Interviewer: The target is a dynein light chain from Cafeteria roenbergensis: MSDTKRVRIGTAVVNISTMSPAMARQAVDLATKAVRNEFTEKEMAAAIKAGMKELHPADTWHCFVGRKFSCYVSYEDGKFIYFYLGQMGVVVFAS

The starting binder is an antibody Fv: VH: QVQLQQPGAELVKPGASVKLSCKASGYNFKFYFMHWVKQRPGHGLEWIGEISPRRGNKNYNEKIQKKATLTADKSSSTAFMQLSSLTSEDSAVYYCARSFLILAMDVWGAGTTVTVSS VL: DILLTQSPAILSVSPGERVSFSCRASQSVESSLHWYQQRTNGSPRLLIKYASRTVSGIPSRFSGSGSGTDFTLSINSVESEDIANYYCQQTFDDSLTFGSGTKLEIK

Predicted complex (target, then binder):
Amino acid sequence: MSDTKRVRIGTAVVNISTMSPAMARQAVDLATKAVRNEFTEKEMAAAIKAGMKELHPADTWHCFVGRKFSCYVSYEDGKFIYFYLGQMGVVVFAS
Amino acid sequence: QVQLQQPGAELVKPGASVKLSCKASGYNFKFYFMHWVKQRPGHGLEWIGEISPRRGNKNYNEKIQKKATLTADKSSSTAFMQLSSLTSEDSAVYYCARSFLILAMDVWGAGTTVTVSS
Amino acid sequence: DILLTQSPAILSVSPGERVSFSCRASQSVESSLHWYQQRTNGSPRLLIKYASRTVSGIPSRFSGSGSGTDFTLSINSVESEDIANYYCQQTFDDSLTFGSGTKLEIK
């Protein structure tokens, strides 16, 4: 563990990100708005994917949302983020 | 086709309340936030607040005096804004507009003109 | 709240001229800035989203640029139907704000 503090974007704790700061914020903000409005995990994943497509239409986006999962994916350089909102894990990437 | 329908006009007396409606059609109402925007004659646009129709979560503009109460009815796909204790300062056109989460307001209603007169 | 300052308040140009509208944010909004057109007696309509992204159904003479704090909407050849008020708006934070507006007049 680095001696740096946890990386945060708003209330999200970032586990790993290859995204620019602006793109990472967009992904986190989409998820945060969905959580505040009590979207289900399926609704969150669909909404975040749709929101990233609107913000970055040249890319093909994917999203995982859940409290306990593992993933290992291929992604476009600079277009992967994995963060937590409380106990909810969120992965967003383009491929 | 995505549409937001608002009644054209409301005439009300000072001190009264009015409930404005915004009926949505052509999209899944529960996934879009509904915003309300005030425009006084000869003035710019002022954001009043937003409501999520799914659970009724609200976010109001804290910089202005609270006059509005936002509600929504999923079964009729209708958003409402009640304005209370009306004064002449509340005479304005009130628009509803939708947004997908944090995205731009892509569809607007035609607006309801509220006139407060004695 | 993020203040959006639009200048000038009124632009008066001849048909066919290029015109530019300025919007300055009091703090960075990154690219979360949008432009709306409102014709007399009309409701606002979205012209440009996310600083520079075109919107379906909007004439190609409209364009947007900028990021951070300084944003520009441009019309490369103004037409009479472009007489309207133009507003910028930010969605960067939860306290949404509009600019004060710029009125376009045709000489």
């Amino acid at each position: 563990m680095s001696d740096t503090k946890r990386v945060r974007i708003g209330t999200a704790v970032v586990n790993i990100s290859t995204m620019s700061p602006a793109m990472a914020r967009q992904a986190v903000d989409l998820a945060t708005k969905a959580v505040r409005n009590e979207f289900t995990e399926k609704e969150m994943a669909a909404a975040i994917k749709a929101g990233m497509k609107e913000l970055h239409p040249a890319d093909t986006w994917h999203c995982f949302v859940g409290r306990k999962f593992s993933c290992y994916v291929s992604y476009e350089d600079g277009k992967f983020i994995y963060f937590y909102l409380g106990q909810m894990g969120v992965v967003v990437f383009a491929s | 086709q995505v549409q937001l329908q608002q009644p054209g006009a409301e005439l009300v007396k000072p001190g009264a309340s009015v409930k404005l409606s915004c009926k949505a059609s052509g999209y899944n109402f529960k996934f879009y936030f509904m915003h309300w925007v005030k425009q006084r004659p000869g003035h710019g646009l002022e954001w009043i607040g937003e409501i999520s129709p799914r659970r009724g979560n609200k976010n109001y503009n804290e910089k202005i005096q609270k006059k509005a109460t936002l509600t929504a009815d999923k079964s009729s796909s209708t958003a409402f804004m009640q304005l209370s204790s009306l004064t002449s300062e509340d005479s304005a056109v009130y628009y509803c507009a939708r947004s997908f989460l944090i995205l731009a307001m892509d569809v607007w209603g035609a607006g309801t003109t509220v006139t407060v007169s004695s | 709240d993020i203040l959006l300052t639009q200048s000038p308040a009124i632009l008066s140009v001849s048909p066919g001229e290029r015109v530019s509208f300025s919007c300055r944010a009091s703090q960075s909004v990154e690219s979360s800035l949008h432009w709306y057109q409102q014709r007399t007696n009309g409701s606002p309509r979205l012209l440009i989203k996310y600083a520079s992204r075109t919107v379906s159904g909007i004439p190609s003479r409209f364009s947007g640029s900028g990021s951070g704090t300084d944003f520009t909407l441009s019309i490369n050849s103004v037409e009479s139907e472009d007489i309207a008020n133009y507003y910028c708006q930010q969605t960067f934070d939860d306290s949404l704000t509009f600019g004060s507006g710029t009125k376009l007049e045709i000489k």

Where do they meet?

Designer: On a mostly helical surface. Target L30, A34, F39 and A47 form a hydrophobic patch beside K33 and N37, with acidic E38, E43 and E54 also in the site. Antibody residues carry VH or VL, numbered sequentially along each chain; unprefixed residues are the target's. Every structure and effect on binding here comes from prediction, not laboratory measurement.

Interviewer: The first design combines VH F33L, VH F100V and VL D94N. VH F33 rests on K33 and N37, VH F100 covers A47 and A50, and VL D94 pairs with R36. Would it be preferred over the starting sequence?

Designer: No, the start is predicted to bind far better and remains the parent sequence. VH L33 and VH V100 only graze the target, while VL N94 trades the salt bridge for a hydrogen bond to K33. Lost packing and lost charge pairing may both contribute.

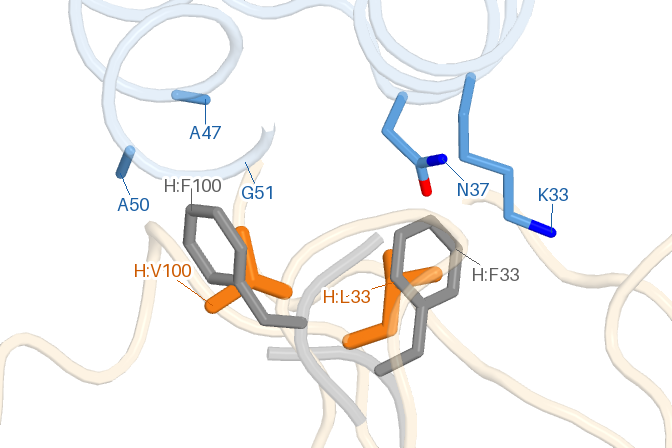
VH F33L and VH F100V near target K33, N37, A47 and A50, with old side chains gray, new ones orange and target residues blue. Throughout, dashed lines are the polar contacts of just the one model drawn; the text goes by what most predictions agree on, which may be fewer bonds.

Interviewer: VH R55 forms a salt bridge with E38, while VH K58 and VL S32 make no lasting contact. How do VH R55P, VH K58T and VL S32A affect the bound state?

Designer: It is predicted to be stabilised, so all three enter the parent sequence. VH P55 lies against N37 and E38, and the other two still make no lasting contact. That salt bridge seems dispensable, though no single mutation can take the credit.

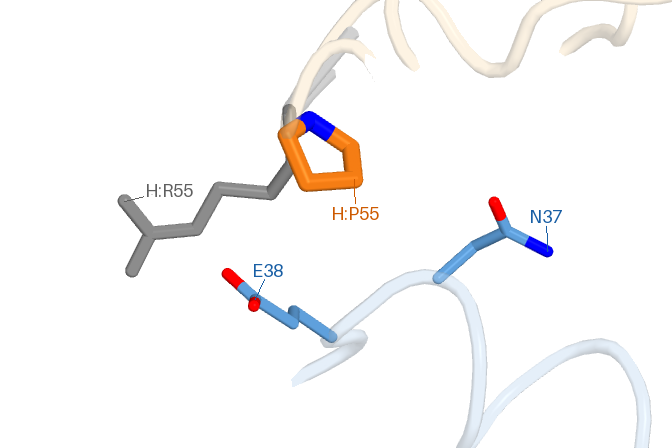
VH R55P beside target N37 and E38.

Interviewer: VH K30 brushes F39, and VH L103 rests against E54 and L55. Which binds more tightly, the parent sequence or a design with VH K30M and VH L103Y?

Designer: The parent sequence, by prediction. VH M30 makes a backbone hydrogen bond to N37, and VH Y103 bonds to the backbone of A50 and G51. But the tyrosine leaves L55, and VH L101 loses A47, so the new bonds may not repay the disturbed packing.

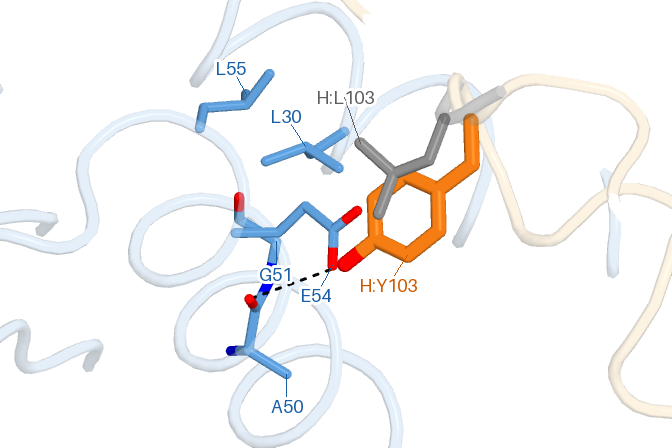
VH L103Y among target A50, G51, E54 and L55.

Interviewer: VH L103 and VL Y50 both touch L55. Would VH L103K with VL Y50A bind more weakly or more strongly?

Designer: Far more weakly, the prediction says. VH K103 turns to K33, VL A50 scarcely reaches L55, and VH E50 loses its salt bridge to K33. Uncovering a leucine while bringing two positive charges together is probably costly.

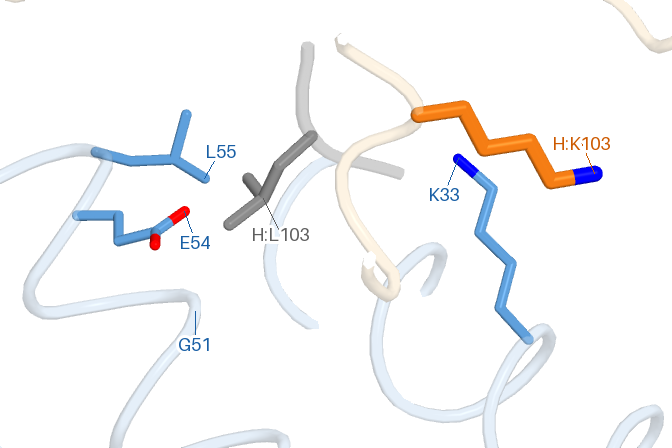
VH L103K with target K33, E54 and L55.

Interviewer: VH S52 touches N37, and VH L101, in CDR-H3, nestles among L30, K33, A34, F39 and A47. Would VH S52N with VH L101F hurt binding?

Designer: Yes, it's predicted to hurt badly. VH N52 hydrogen-bonds to N37 and VH F101 keeps the same neighbours, but VH F31, VH I102 and VH L103 lose F39, D29 and L55 respectively. The larger side chains may push the surrounding loops away.

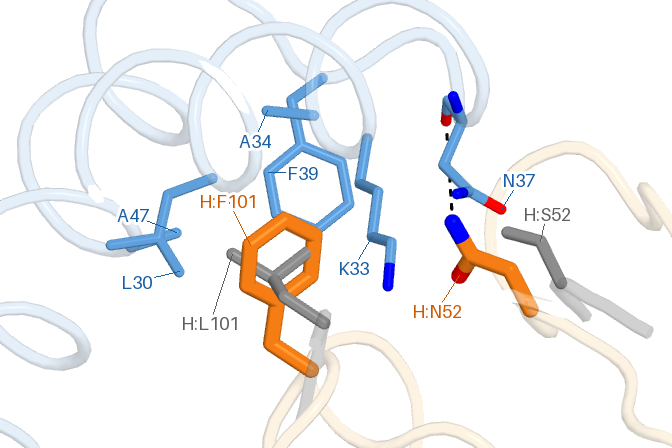
VH L101F and VH S52N with target L30, K33, A34, N37, F39 and A47.

Interviewer: VH L101W changes that same leucine, and VL K49F replaces a framework lysine paired with E54. Does the pair undermine what the parent sequence does well?

Designer: Yes, severely, in the prediction. VH W101 stays on the patch but loses L30, and VL F49 only skims E54. Tryptophan may be too bulky here, and phenylalanine cannot supply a salt bridge.

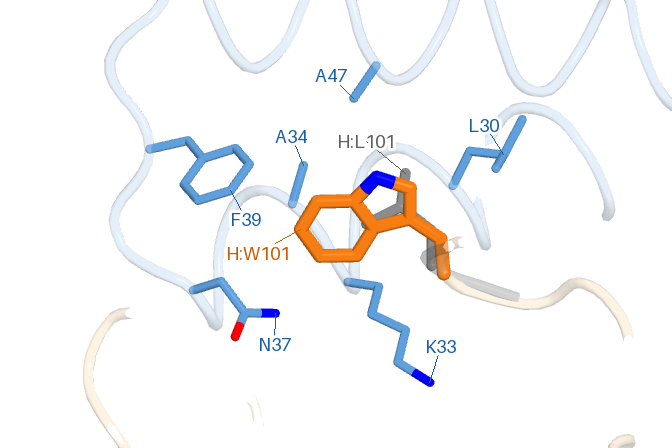
VH L101W against target L30, K33, A34, F39 and A47.

Interviewer: VH F31 lies on F39 and E43, sharing F39 with VH L101. Would a design with VH F31R and VH L101K be preferred?

Designer: No, the parent sequence is expected to bind far better. No reliable bound arrangement emerges, so I cannot describe new contacts. Placing charges against a hydrophobic patch is a plausible cause.

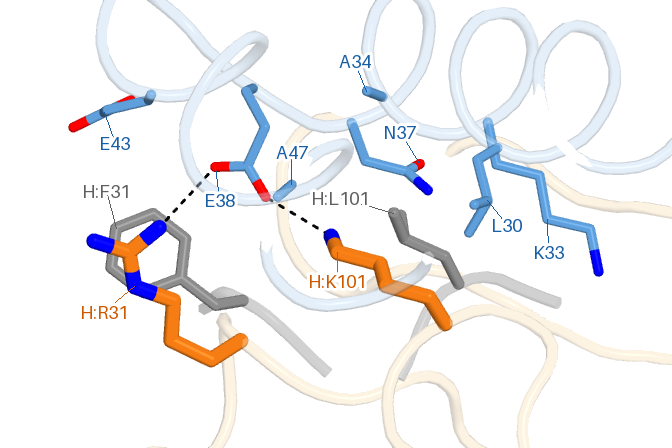
VH L101K and VH F31R with target L30, K33, A34, E43 and A47.

Interviewer: In the parent sequence, VH F100 touches A47, VH I102 meets D29, L30 and K33, and VL R53 leans on P57. What do VH F100L, VH I102M and VL R53D do to the bound state?

Designer: It is greatly destabilised in the model. VH L100 moves to A50, VH M102 keeps the same partners, and VL D53 leaves P57, just brushing L55. An acid near E54 could be unfavorable, but the mutations' effects cannot be separated.

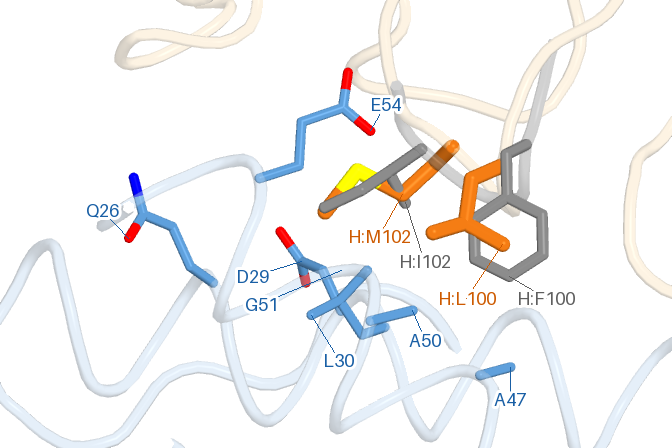
VH I102M and VH F100L near target D29, L30, A47 and A50.

Interviewer: Take VH F33W and VH F100E, replacing the ring on K33 and N37 and the ring on A47. Which binds more tightly, this design or the parent sequence?

Designer: The parent sequence, by a wide computed margin. The design's placement is too uncertain to read contacts from. Tryptophan might crowd its neighbours, and glutamate probably suits an alanine surface poorly.

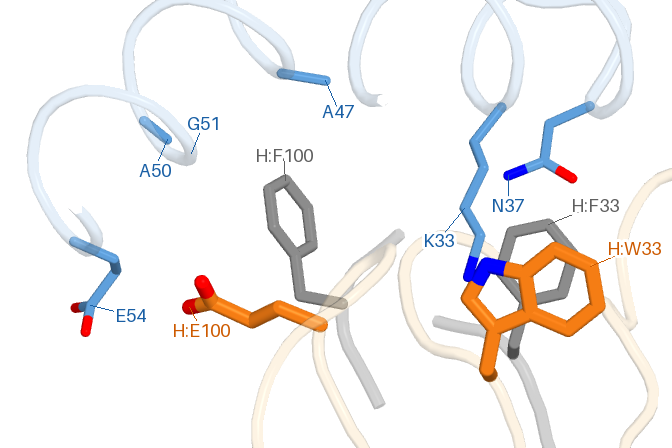
VH F33W and VH F100E near target K33, N37, A47 and A50.

Interviewer: VL E30, in CDR-L1, touches A22 and forms a salt bridge with R25. Would VL E30I bind more weakly or more strongly?

Designer: Probably neither; they are predicted to be roughly equal, and the parent sequence stays. VL I30 keeps A22 but gives up R25, while VL D94 gains a salt bridge to K33. The R25 pairing may be worth little, or its loss may be offset.

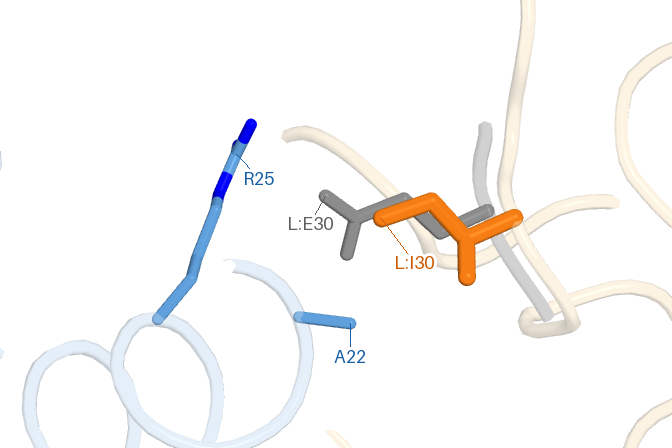
VL E30I beside target A22 and R25.

Interviewer: VH F33 sits against K33 and N37, and VH R54 pairs with E43. Would VH F33D with VH R54K hurt?

Designer: No, it's predicted to help, and both join the parent sequence. VH D33 forms a salt bridge with K33 and a hydrogen bond with N37. VH K54 keeps the E43 pairing, lies against F39 and bonds to the E38 backbone. Aspartate plausibly matches its polar neighbours better than a hydrophobic side chain does, though either mutation could drive the gain.

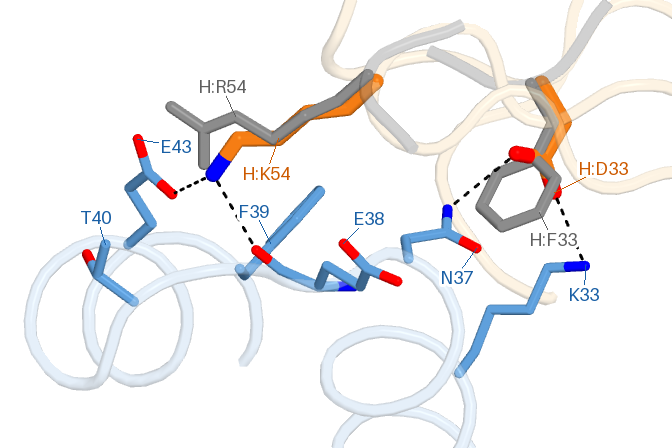
VH R54K and VH F33D with target K33, N37, E38, F39 and E43.

Interviewer: VL S31 hardly reaches Q26. Does VL S31N undermine the new parent sequence?

Designer: No, it keeps pace in the prediction, but is not carried forward. VL N31 hydrogen-bonds to Q26. Such a bond may merely replace one with water.

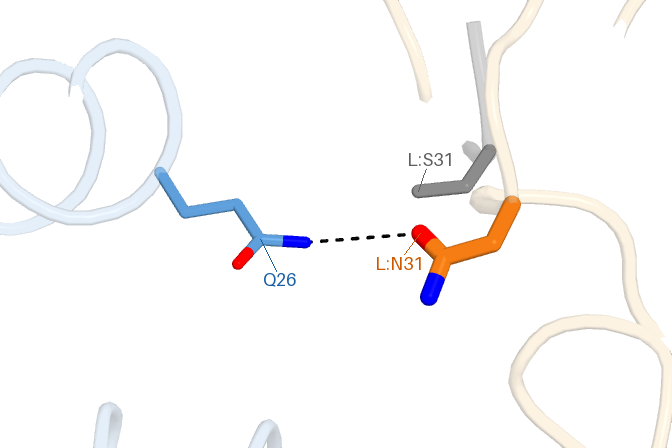
VL S31N beside target Q26.

Interviewer: VH K30 now has no persistent target contact. Would VH K30T be preferred?

Designer: No, neither is predicted to bind better, so lysine stays. VH T30 only grazes F39, which suggests this CDR-H1 position is peripheral.

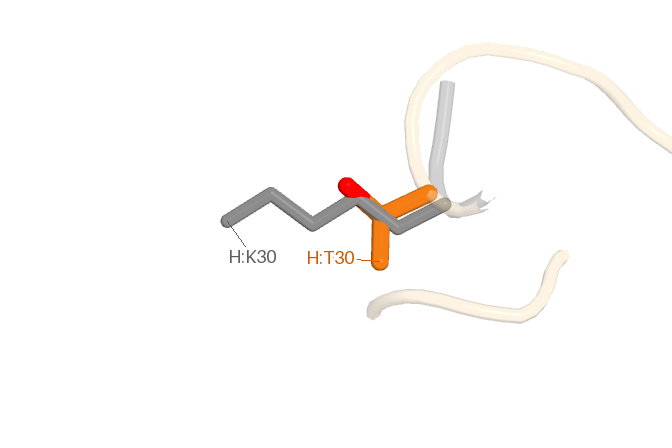
VH K30T, with no target residue near enough to draw.

Interviewer: VL E30 still lies against R25 and pairs with its charge. How would you characterise the impact of VL E30L?

Designer: The bound state's computed stability is essentially unaltered, and glutamate stays. VL L30 touches A22 instead of R25. As with isoleucine, the salt bridge appears optional.

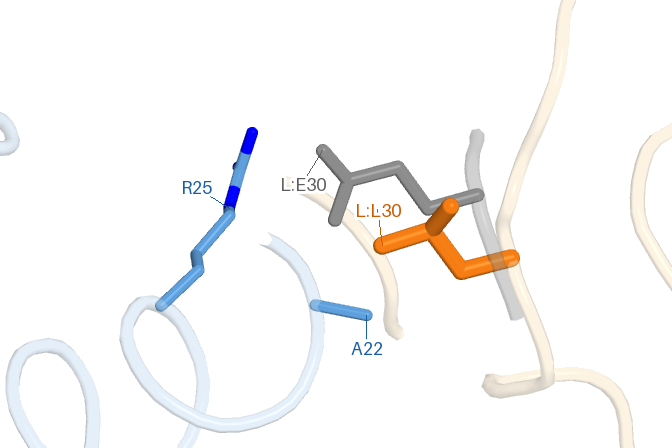
VL E30L beside target A22 and R25.

Interviewer: VH F31 covers F39 and E43, VH K54 engages those and E38, and VH I102 meets D29, L30 and K33. Compare the parent sequence with a design carrying VH F31G, VH K54H and VH I102W: which holds more tightly?

Designer: The parent sequence, by far, as modelled. The antibody shifts: VH G31 loses contact, VH H54 just skims N37 and E38, and VH W102 extends to R6. VH E50 also loses K33. Weaker anchoring around F39 and extra CDR-H3 bulk could both be responsible.

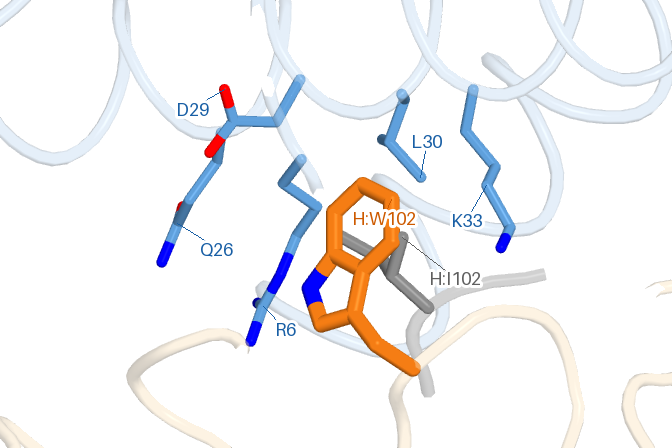
VH I102W among target R6, D29, L30 and K33.

Interviewer: VH P55, in CDR-H2, rests on N37 and E38. Would VH P55K bind more weakly or more strongly?

Designer: More strongly, the prediction says, and it enters the parent sequence. VH K55 lies along E38 without a salt bridge. VH N57 gains a hydrogen bond to E38, while VH S52 trades its bond to N37 for packing. Since arginine was positive too, the benefit may reflect how the loop settles more than charge alone.

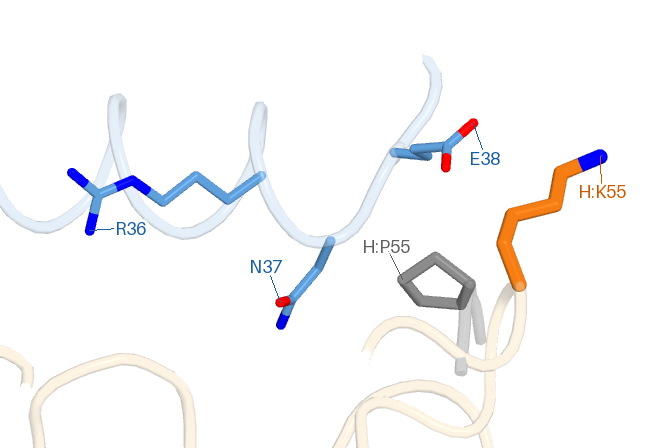
VH P55K beside target R36, N37 and E38.

Interviewer: VH S52 now sits against N37. Would VH S52Y hurt?

Designer: Yes, it's predicted to hurt greatly. VH Y52 spreads over K33, R36 and N37, but VH N57 loses its E38 bond and VH L101 loses A34. The ring probably acts as a wedge where a small residue fits, consistent with the earlier asparagine design.

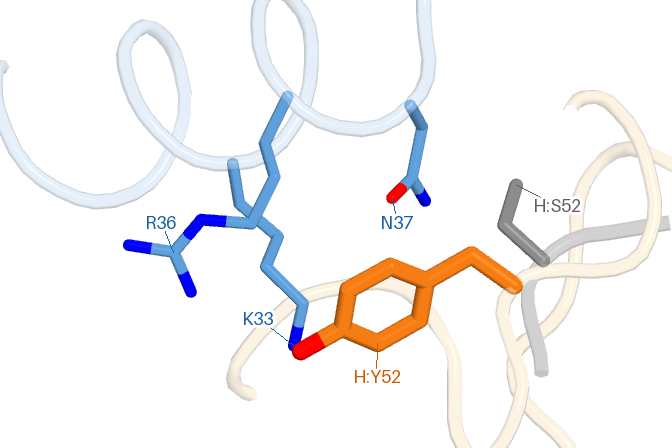
VH S52Y against target K33, R36 and N37.

Interviewer: VH E50 pairs with K33, and VH F100 covers A47 and A50. Do VH E50T and VH F100Y undermine the parent sequence?

Designer: Yes, predicted binding is weaker. VH T50 has no lasting contact and VH D33 loses its N37 bond, while VH Y100 keeps both alanines. I suspect the missing salt bridge, though the tyrosine may contribute.

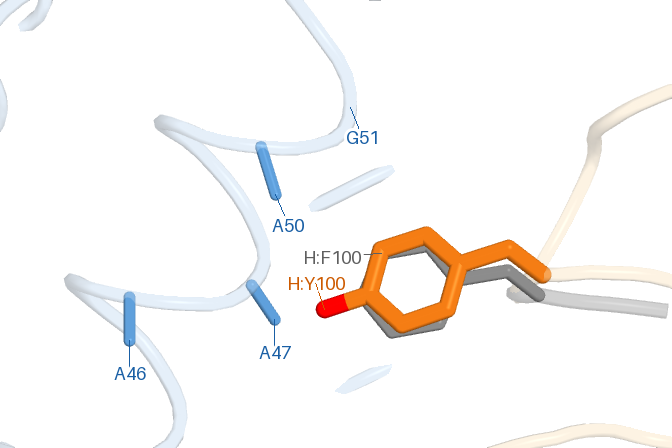
VH F100Y over target A46, A47, A50 and G51.

Interviewer: Which design comes out best overall?

Designer: The one carrying VH F33D, VH R54K, VH R55K, VH K58T and VL S32A relative to the start. It is predicted to bind far better than the start, with a confidently modelled interface.

Its sequence is: VH: QVQLQQPGAELVKPGASVKLSCKASGYNFKFYDMHWVKQRPGHGLEWIGEISPKKGNTNYNEKIQKKATLTADKSSSTAFMQLSSLTSEDSAVYYCARSFLILAMDVWGAGTTVTVSS VL: DILLTQSPAILSVSPGERVSFSCRASQSVESALHWYQQRTNGSPRLLIKYASRTVSGIPSRFSGSGSGTDFTLSINSVESEDIANYYCQQTFDDSLTFGSGTKLEIK

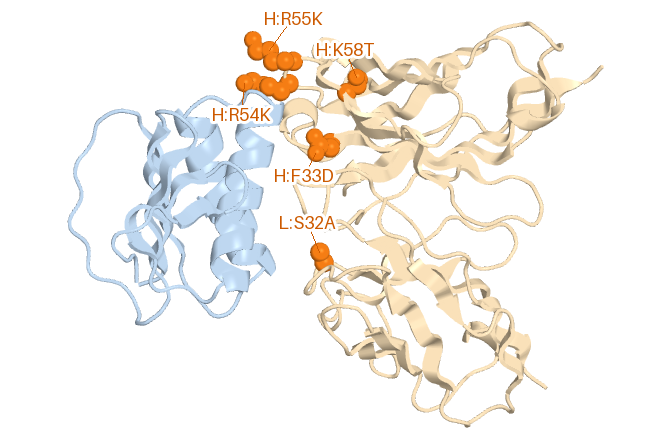
The whole final complex, with the target pale blue, the binder pale orange and side chains that differ from the start as orange spheres.

Interviewer: What does this target want from a binder?

Designer: The predictions favor a closely fitting hydrophobic centre: VH L101 on the patch of L30, A34, F39 and A47, flanked by VH F100 on the alanines, VH I102 on L30 and VH F31 on F39, with VH L103 and VL Y50 on L55.

Around it, they favor matched polar partners: acidic VH D33 and VH E50 for K33, VH K54 for E43, VH K55 and VH N57 beside E38, and a small VH S52 against N37. VL K49, VL R53 and VL D94 retain contacts with E54, P57 and R36 respectively, whereas VL E30, VL S31 and VH K30 tolerate the single mutations tried.

They disfavor bulk at VH S52 and, on the less direct evidence of combined mutations, large rings or charge at VH L101, smaller or charged residues at VH F100, and uncovering F39 or L55. An added contact is not expected to help if it unseats the packing around it.